User: What chemical problem does a nanobody face on this Hpt domain-containing protein from Pseudovibrio?

Expert: The site is mostly helical and mixes exposed nonpolar groups with polar and charged side chains. A binder has to cover the greasy parts without burying a charge or hydrogen-bonding group that has no partner. All structures and binding effects discussed here are computational predictions, not measurements.

User: The target sequence is: MTVQKMDWSHLDRVTFGDASLQKQVLTMFCDQARDFIEQLRVVNASDEAVTILHTLKGSSRGIGANDLADFVEEEEMRCLAGEMIRLDDLFAEIRVVCEIIEGKAAS

The starting nanobody is: EVQLVESGGGLVQPGGSLRLSCAASGFTVGSYFMSWVRQAPGKGLEWVSYIWPFINVANYADSVKGRFTISRDNSKNTLYLQMNSLRAEDTASYYCAREGYSGDEPEVWGQGTLVTVSS

In silico complex, binder last:
């Protein structure tokens, strides 16, 4: 089984190869993820946190960030079980994906 | 049980309009990647539109861009495809689908609704 930070072929397929749309949805993802981290610093281990993690999981899978989505799913499950979200680890995982995204967009 | 049920197909003249509906049960349409897929008689599957989870972003194949509009109504848990300026080549069975993320094949298909564009 091959583990990838970004599944670019998935993104190409769901965008019909539209580079402008790809840039739009990737930018929206990184903005959304940064906002979610700030919210999670306030509401950790709550029903609000579960909702945020559920959304982040789906958005991550939507752009092809499957490793991140799997990590977020684990945090969602921990939060549902009453455990605290590992926020520093989550932030690090998001940063890796967004650095890849923003590095690819640099020109 | 997860289900998708399409409706709204029928016979329409070239240049006409038709709106397809896809009623979902067992999940929330707004939380998943959803698509419309068509199959013309004797042809393979053609993805015509996607709508993205959680955000108001939709995209289209070149063959339908500018003529078709995908949308969803979360309060009714329903996906729509508005089809305008219909052409004979749009004749097909139309399926709504819940897309998976680990393969090429959708996780859930509807049973389809037939659209026939003919004089």

How do they meet?

Expert: Numbering is sequential along each chain, with no antibody scheme. The binder's W47, Y50, N59 and A61 gather around the target's loop residue F16, while its F33, Y50 and W52 cover target V14. In CDR2, F54 lies against target H54, T55 and G58, and I55 and V57 touch target M28. In CDR3, E99 forms a salt bridge with target R13, and Y101 rests on target H10, R61 and G62. Each trial edits the incumbent, the best design so far.

User: Does F54L together with Y101L strengthen binding?

Expert: No, predicted binding gets far weaker. Binder F54 in CDR2 and Y101 in CDR3 lay their rings along the target's helical stretch from H54 to G62, and with leucines there, no reliable complex emerges. A branched side chain may cover that surface less well than a flat ring, but the effects of these edits cannot be separated.

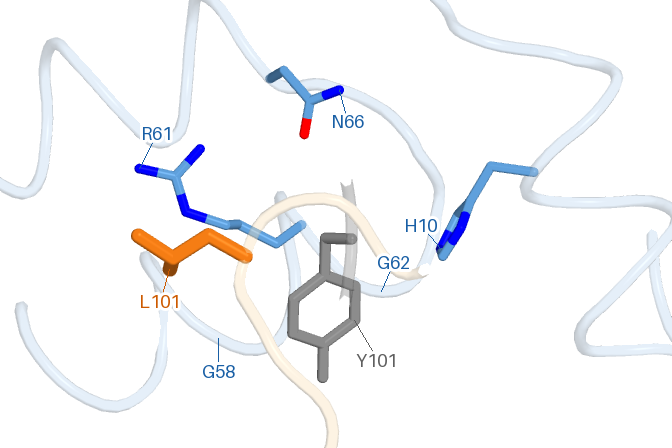
Y101L is shown near target H10, R61 and G62, with the old side chain gray, the new one orange and target residues blue. In every panel, a dashed line is a polar contact in that particular model; the text goes by what most predictions agree on, which may be fewer bonds.

User: How would Y50N, in CDR2, change engagement with the target?

Expert: It greatly weakens predicted engagement. The tyrosine covers target V14 and F16, whereas the asparagine variant has no dependable placement. A short polar amide is probably a poor cover for these nonpolar side chains.

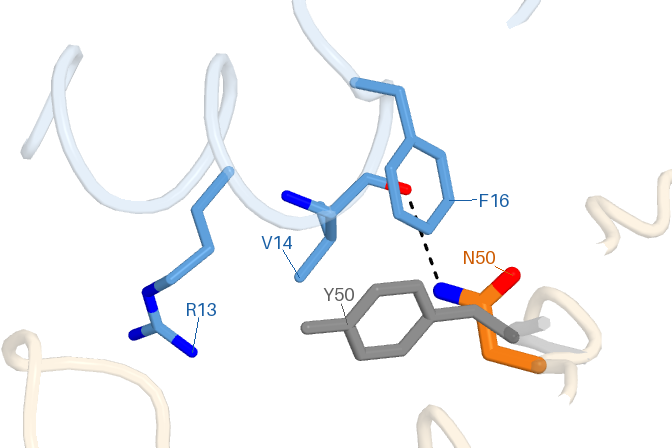
Y50N is shown with target R13, V14 and F16.

User: Is Y101E an upgrade over the incumbent?

Expert: No, it is a predicted downgrade. Glutamate might seem a natural partner for target R61, but it removes the ring that lies across H10, R61 and G62, and the binding mode becomes uncertain. A nearby opposite charge apparently does not make up for that packing.

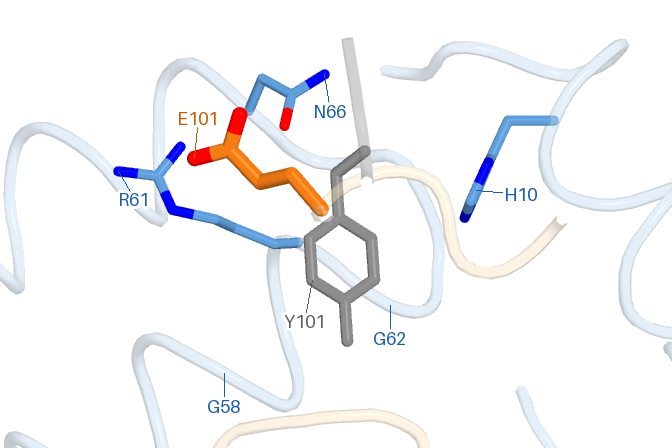
Y101E is shown with target H10, G58, R61, G62 and N66.

User: Is P53L expected to increase affinity?

Expert: No, a decrease is expected. This CDR2 proline only grazes target G58, while leucine settles against T55, G58 and S59. Next door, however, binder F54 leaves target H54 and G58 for Q32 and S59. The added bulk, or the loss of proline's rigidity, may rearrange the loop at a net cost.

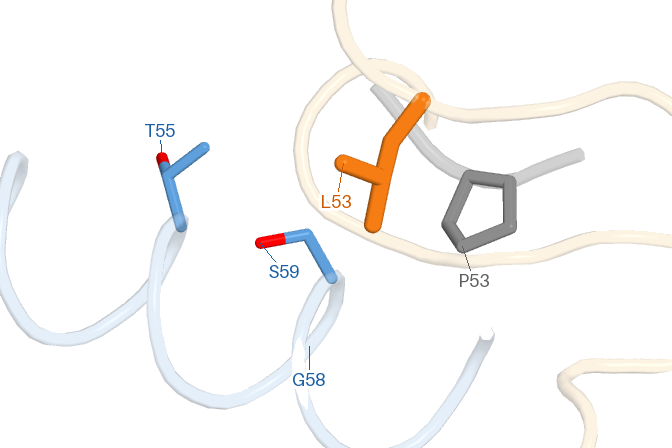
P53L is shown with target T55, G58 and S59.

User: What is the expected affinity change for F54N?

Expert: None to speak of. Asparagine gives up the ring's contact with target H54 and G58, but stays against T55 and hydrogen bonds to its backbone. Binder F33 also picks up target H10, and P53 closes on G58. These gains plausibly offset the lost ring, and the starting design remains the incumbent.

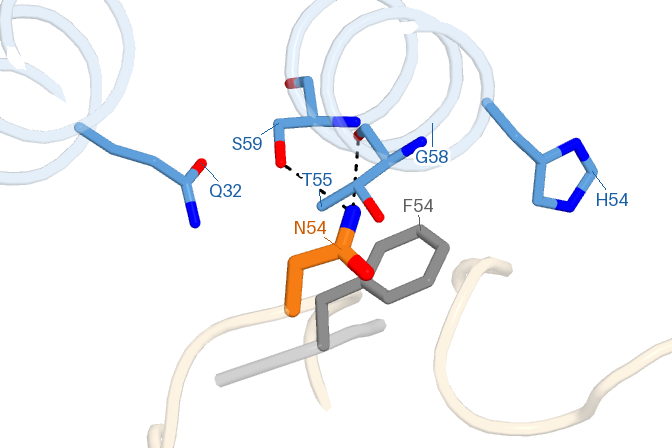
F54N is shown with target Q32, H54, T55, G58 and S59.

User: Does Y50K strengthen binding?

Expert: No, predicted binding gets much weaker, with no trustworthy arrangement of the complex. Lysine has a long hydrocarbon stem, but it lacks the ring's broad face for target V14 and F16. Its positive tip may also sit poorly near target R13.

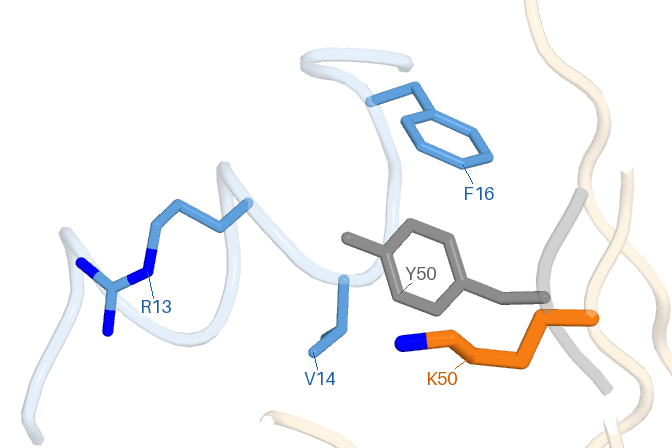
Y50K is shown with target R13, V14 and F16.

User: How would N59S change engagement?

Expert: It strengthens predicted engagement, and N59S is carried forward. At this CDR2 position, serine preserves asparagine's hydrogen bond to the backbone of target V14 and its contact with F16, while trading L21 for T15. The smaller side chain may supply the same bond with a closer fit.

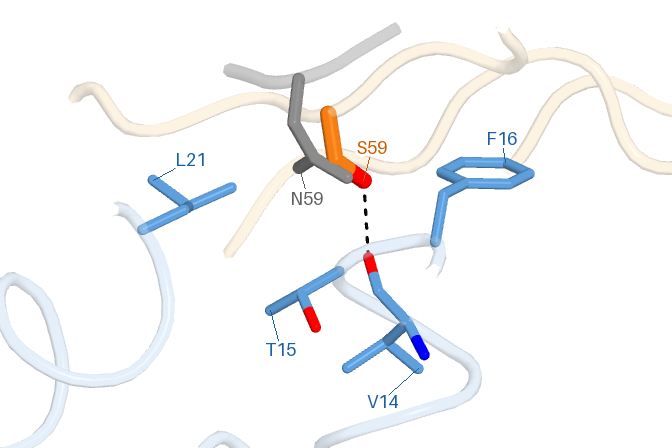
N59S is shown with target V14, T15, F16 and L21.

User: Is Y50G with Y101F an upgrade?

Expert: No, it is a large predicted downgrade, and the binder has no convincing placement. Glycine removes the side chain covering target V14 and F16, while phenylalanine takes the hydroxyl off the ring resting on target R61. The glycine is the more drastic change, but this pairing cannot show whether that hydroxyl matters.

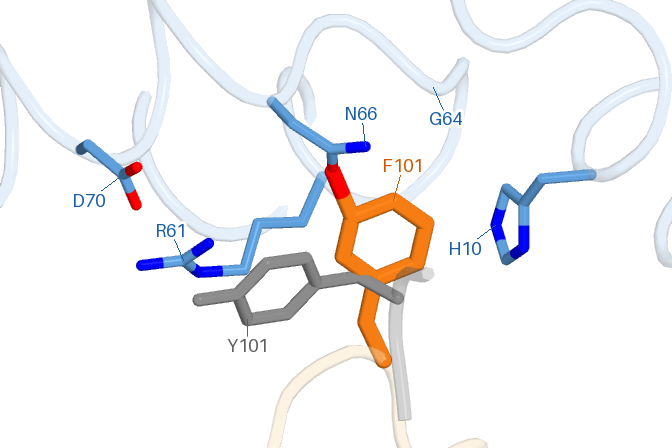
Y101F is shown with target H10, R61, G64, N66 and D70.

User: Is W52H with G103W expected to increase affinity?

Expert: No, a large decrease is expected. In CDR2, tryptophan spans target V14, T15 and V25, but histidine reaches only V25. In CDR3, the new tryptophan lies against target H10 and R13, where glycine just brushed R13. Uncovering V14 and T15 could be costly, as could stiffening CDR3 by replacing a glycine, and neither edit is tested alone.

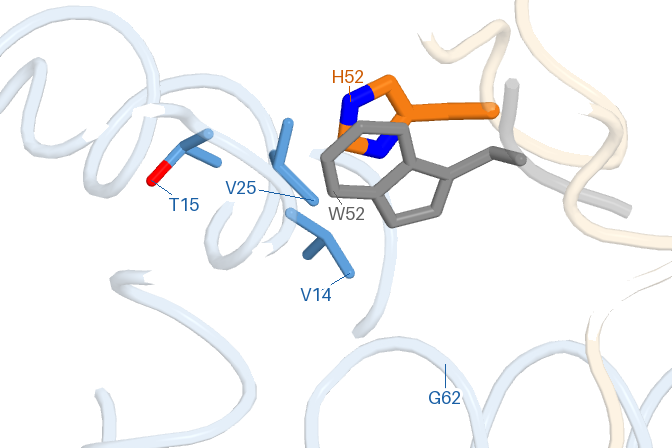
W52H is shown with target V14, T15, V25 and G62.

User: What is the expected affinity change for F54Y?

Expert: Essentially none, so the incumbent stays. Tyrosine remains on target T55 but loses phenylalanine's contact with H54 and G58, and its hydroxyl finds no steady partner on the target. The contacts do not explain why this costs so little.

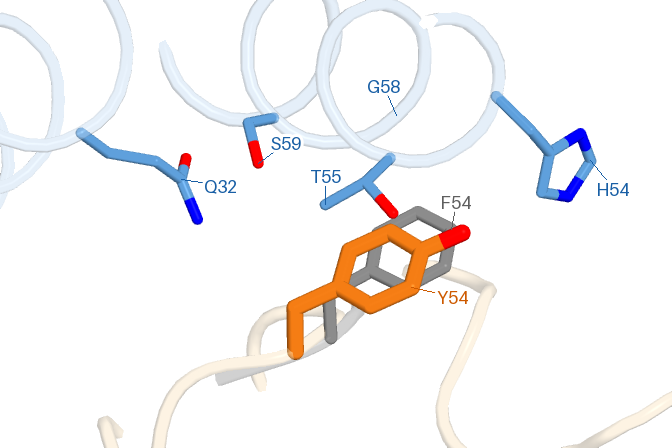
F54Y is shown with target Q32, H54, T55, G58 and S59.

User: Does A58G with S59L strengthen binding?

Expert: No, predicted binding gets far weaker, and no credible complex forms. Binder A58 only skims target L21, but S59 hydrogen bonds to the V14 backbone and nestles against T15 and F16. Leucine has no polar side-chain group for that bond and may crowd the spot, while glycine could loosen CDR2. Either could contribute.

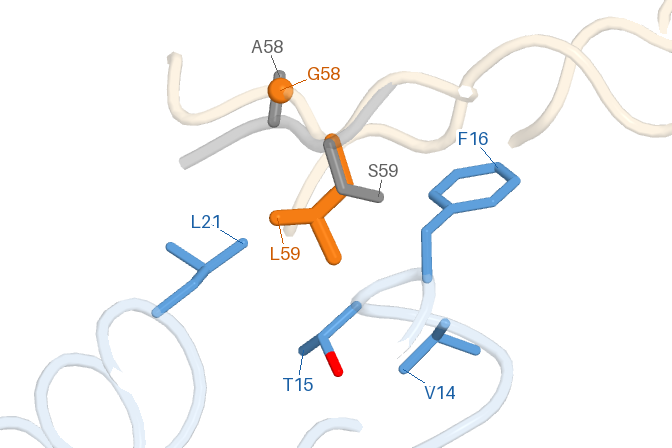
S59L and A58G are laid onto the earlier design's pose, with target V14, T15, F16 and L21.

User: How would Y50D with Y101K change engagement?

Expert: It sharply weakens predicted engagement, leaving the binder's placement unresolved. Aspartate would bring a negative charge to target V14 and F16, and lysine would replace the ring on target R61 with a like charge. Both look unfavorable, though their shares of the loss are unknown.

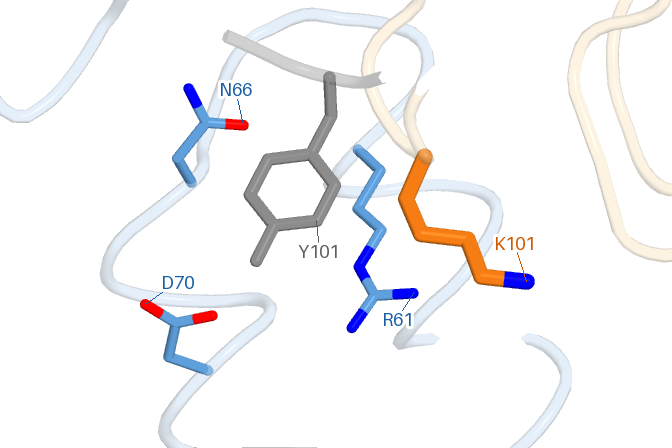
Y101K is laid onto the earlier design's pose, with target R61, N66 and D70.

User: Is F33M an upgrade over the incumbent?

Expert: Yes, it is a predicted upgrade, and F33M joins N59S. In the incumbent, this CDR1 phenylalanine touches target H10 and V14, whereas methionine touches V14 and G62. Glycine leaves the helix surface open to close approach, and a flexible nonpolar chain may fit between it and V14 better than a rigid ring.

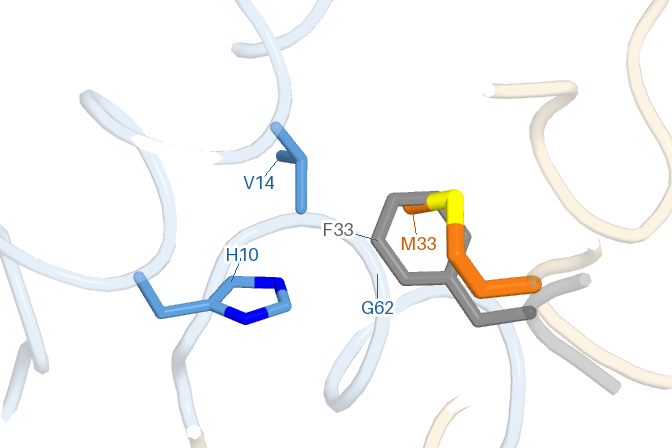
F33M is shown with target H10, V14 and G62.

User: With M33 in place, is F54Y expected to increase affinity?

Expert: No, a decrease is expected. Tyrosine again keeps target T55 and leaves H54 and G58, this time also reaching Q32 and F36. The shifted ring apparently suits this incumbent less well, although the contacts give no clear reason. An edit that is neutral in one design need not be neutral in another.

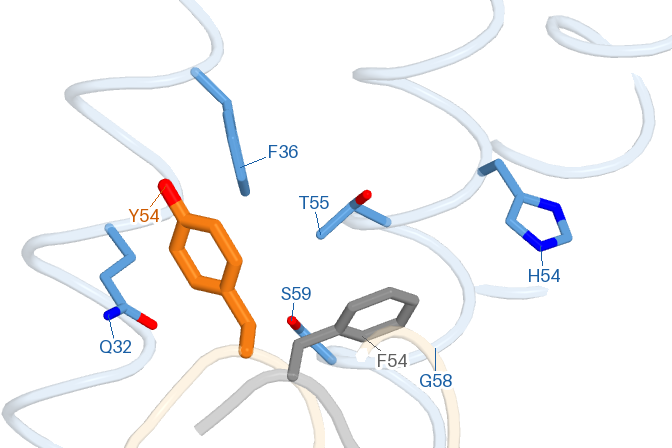
F54Y is shown with target Q32, F36, H54, T55, G58 and S59.

User: What is the expected affinity change for Y50M?

Expert: A decrease. Methionine still covers target V14 and F16, as tyrosine does, but binder W52 loses a hydrogen bond that it makes to the target's G62 backbone in the incumbent. Nonpolar character seems enough to preserve the local packing, while the ring may also help position its neighbors.

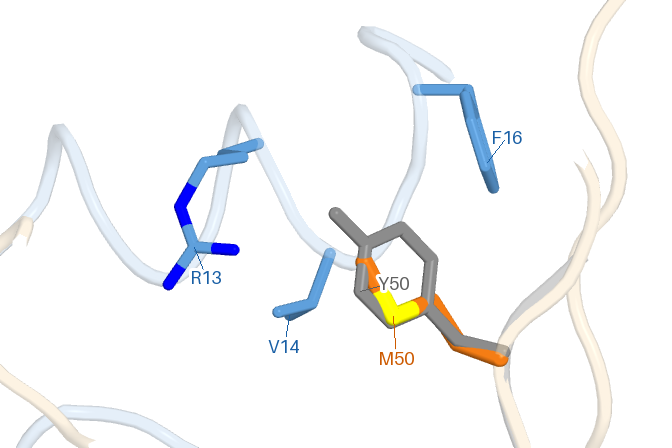
Y50M is shown with target R13, V14 and F16.

User: Does Y50R with G103T strengthen binding?

Expert: No, predicted binding gets weaker. Arginine stays on target V14 and hydrogen bonds to the R13 backbone, but gives up F16. Threonine makes no lasting contact where glycine brushed R13, although binder D104 now leans on that residue. Elsewhere, binder W52 loses its packing and hydrogen bond at target G62, and the Y101 backbone loses its bond to target N66. These losses probably outweigh the gains, but cannot be assigned to either edit.

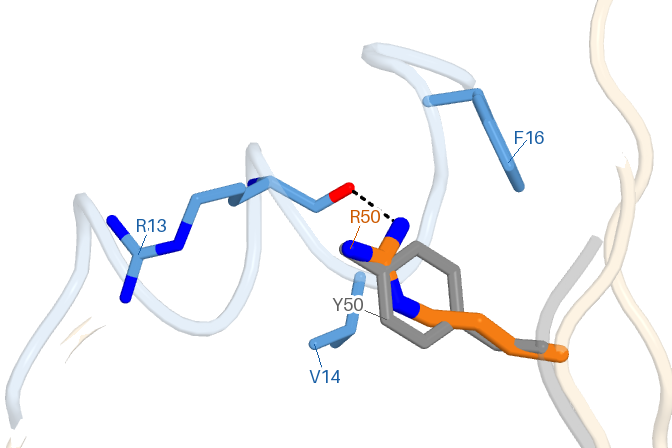
Y50R is shown with target R13, V14 and F16.

User: How would W52F with S102R change engagement?

Expert: It strengthens predicted engagement, and both edits are kept. Phenylalanine covers target V14, T15, V25 and G62 as tryptophan does, though it cannot hydrogen bond to the G62 backbone. In CDR3, serine has no steady target contact, while arginine lies along target N66 and forms salt bridges with D67 and D70. Binder P53 also gains target G62, and V57 gains L21. The charge pairing and a snugger CDR2 are both plausible causes, and neither edit can take the credit alone.

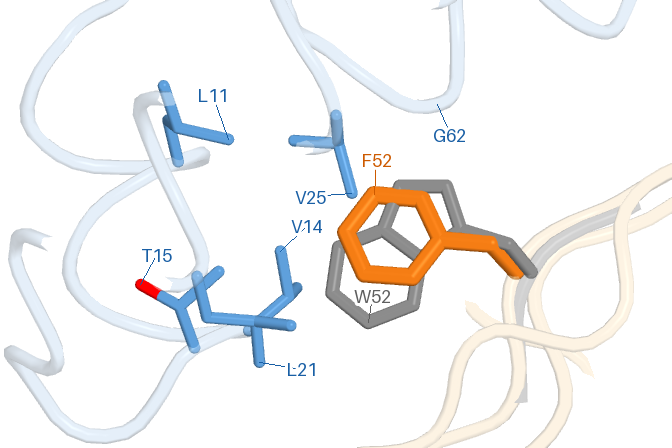
W52F is shown with target L11, V14, T15, L21, V25 and G62.

User: Which design comes out best overall?

Expert: The one carrying F33M, W52F, N59S and S102R. It is predicted to bind far better than the start, with a confidently modelled interface.

Its sequence is: EVQLVESGGGLVQPGGSLRLSCAASGFTVGSYMMSWVRQAPGKGLEWVSYIFPFINVASYADSVKGRFTISRDNSKNTLYLQMNSLRAEDTASYYCAREGYRGDEPEVWGQGTLVTVSS

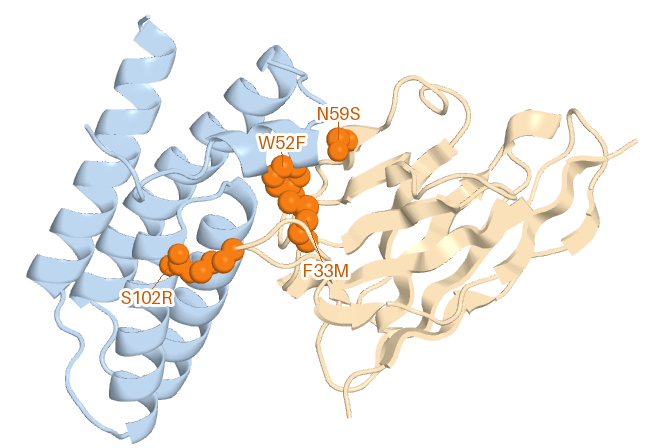
The whole final complex is shown with the target pale blue, the binder pale orange and the side chains that differ from the start as orange spheres.

User: What does this target want from a binder?

Expert: The predictions favor nonpolar cover for target V14 and F16. Binder Y50 is central, with framework W47 and A61 flanking F16. They favor flexible methionine at binder position 33 and a nonpolar aromatic ring at 52, both spanning target V14 and G62, and a small hydrogen-bonding side chain at 59 for the V14 backbone. Binder I55 and V57 cover target M28, while P53 and F54 lie along the helix around G58.

In CDR3, they favor keeping Y101 against target R61 and N66. In the best design, binder R102 pairs with target D67 and D70, while D104 and the G103 backbone engage target R13.

They argue against replacing Y50, especially with asparagine or lysine, and against glutamate at 101 or leucine at 53. Position 54 is more forgiving, but no replacement tried improves on phenylalanine. Histidine at 52, leucine at 59 and larger residues at 103 also warrant caution, though each appears only alongside another edit.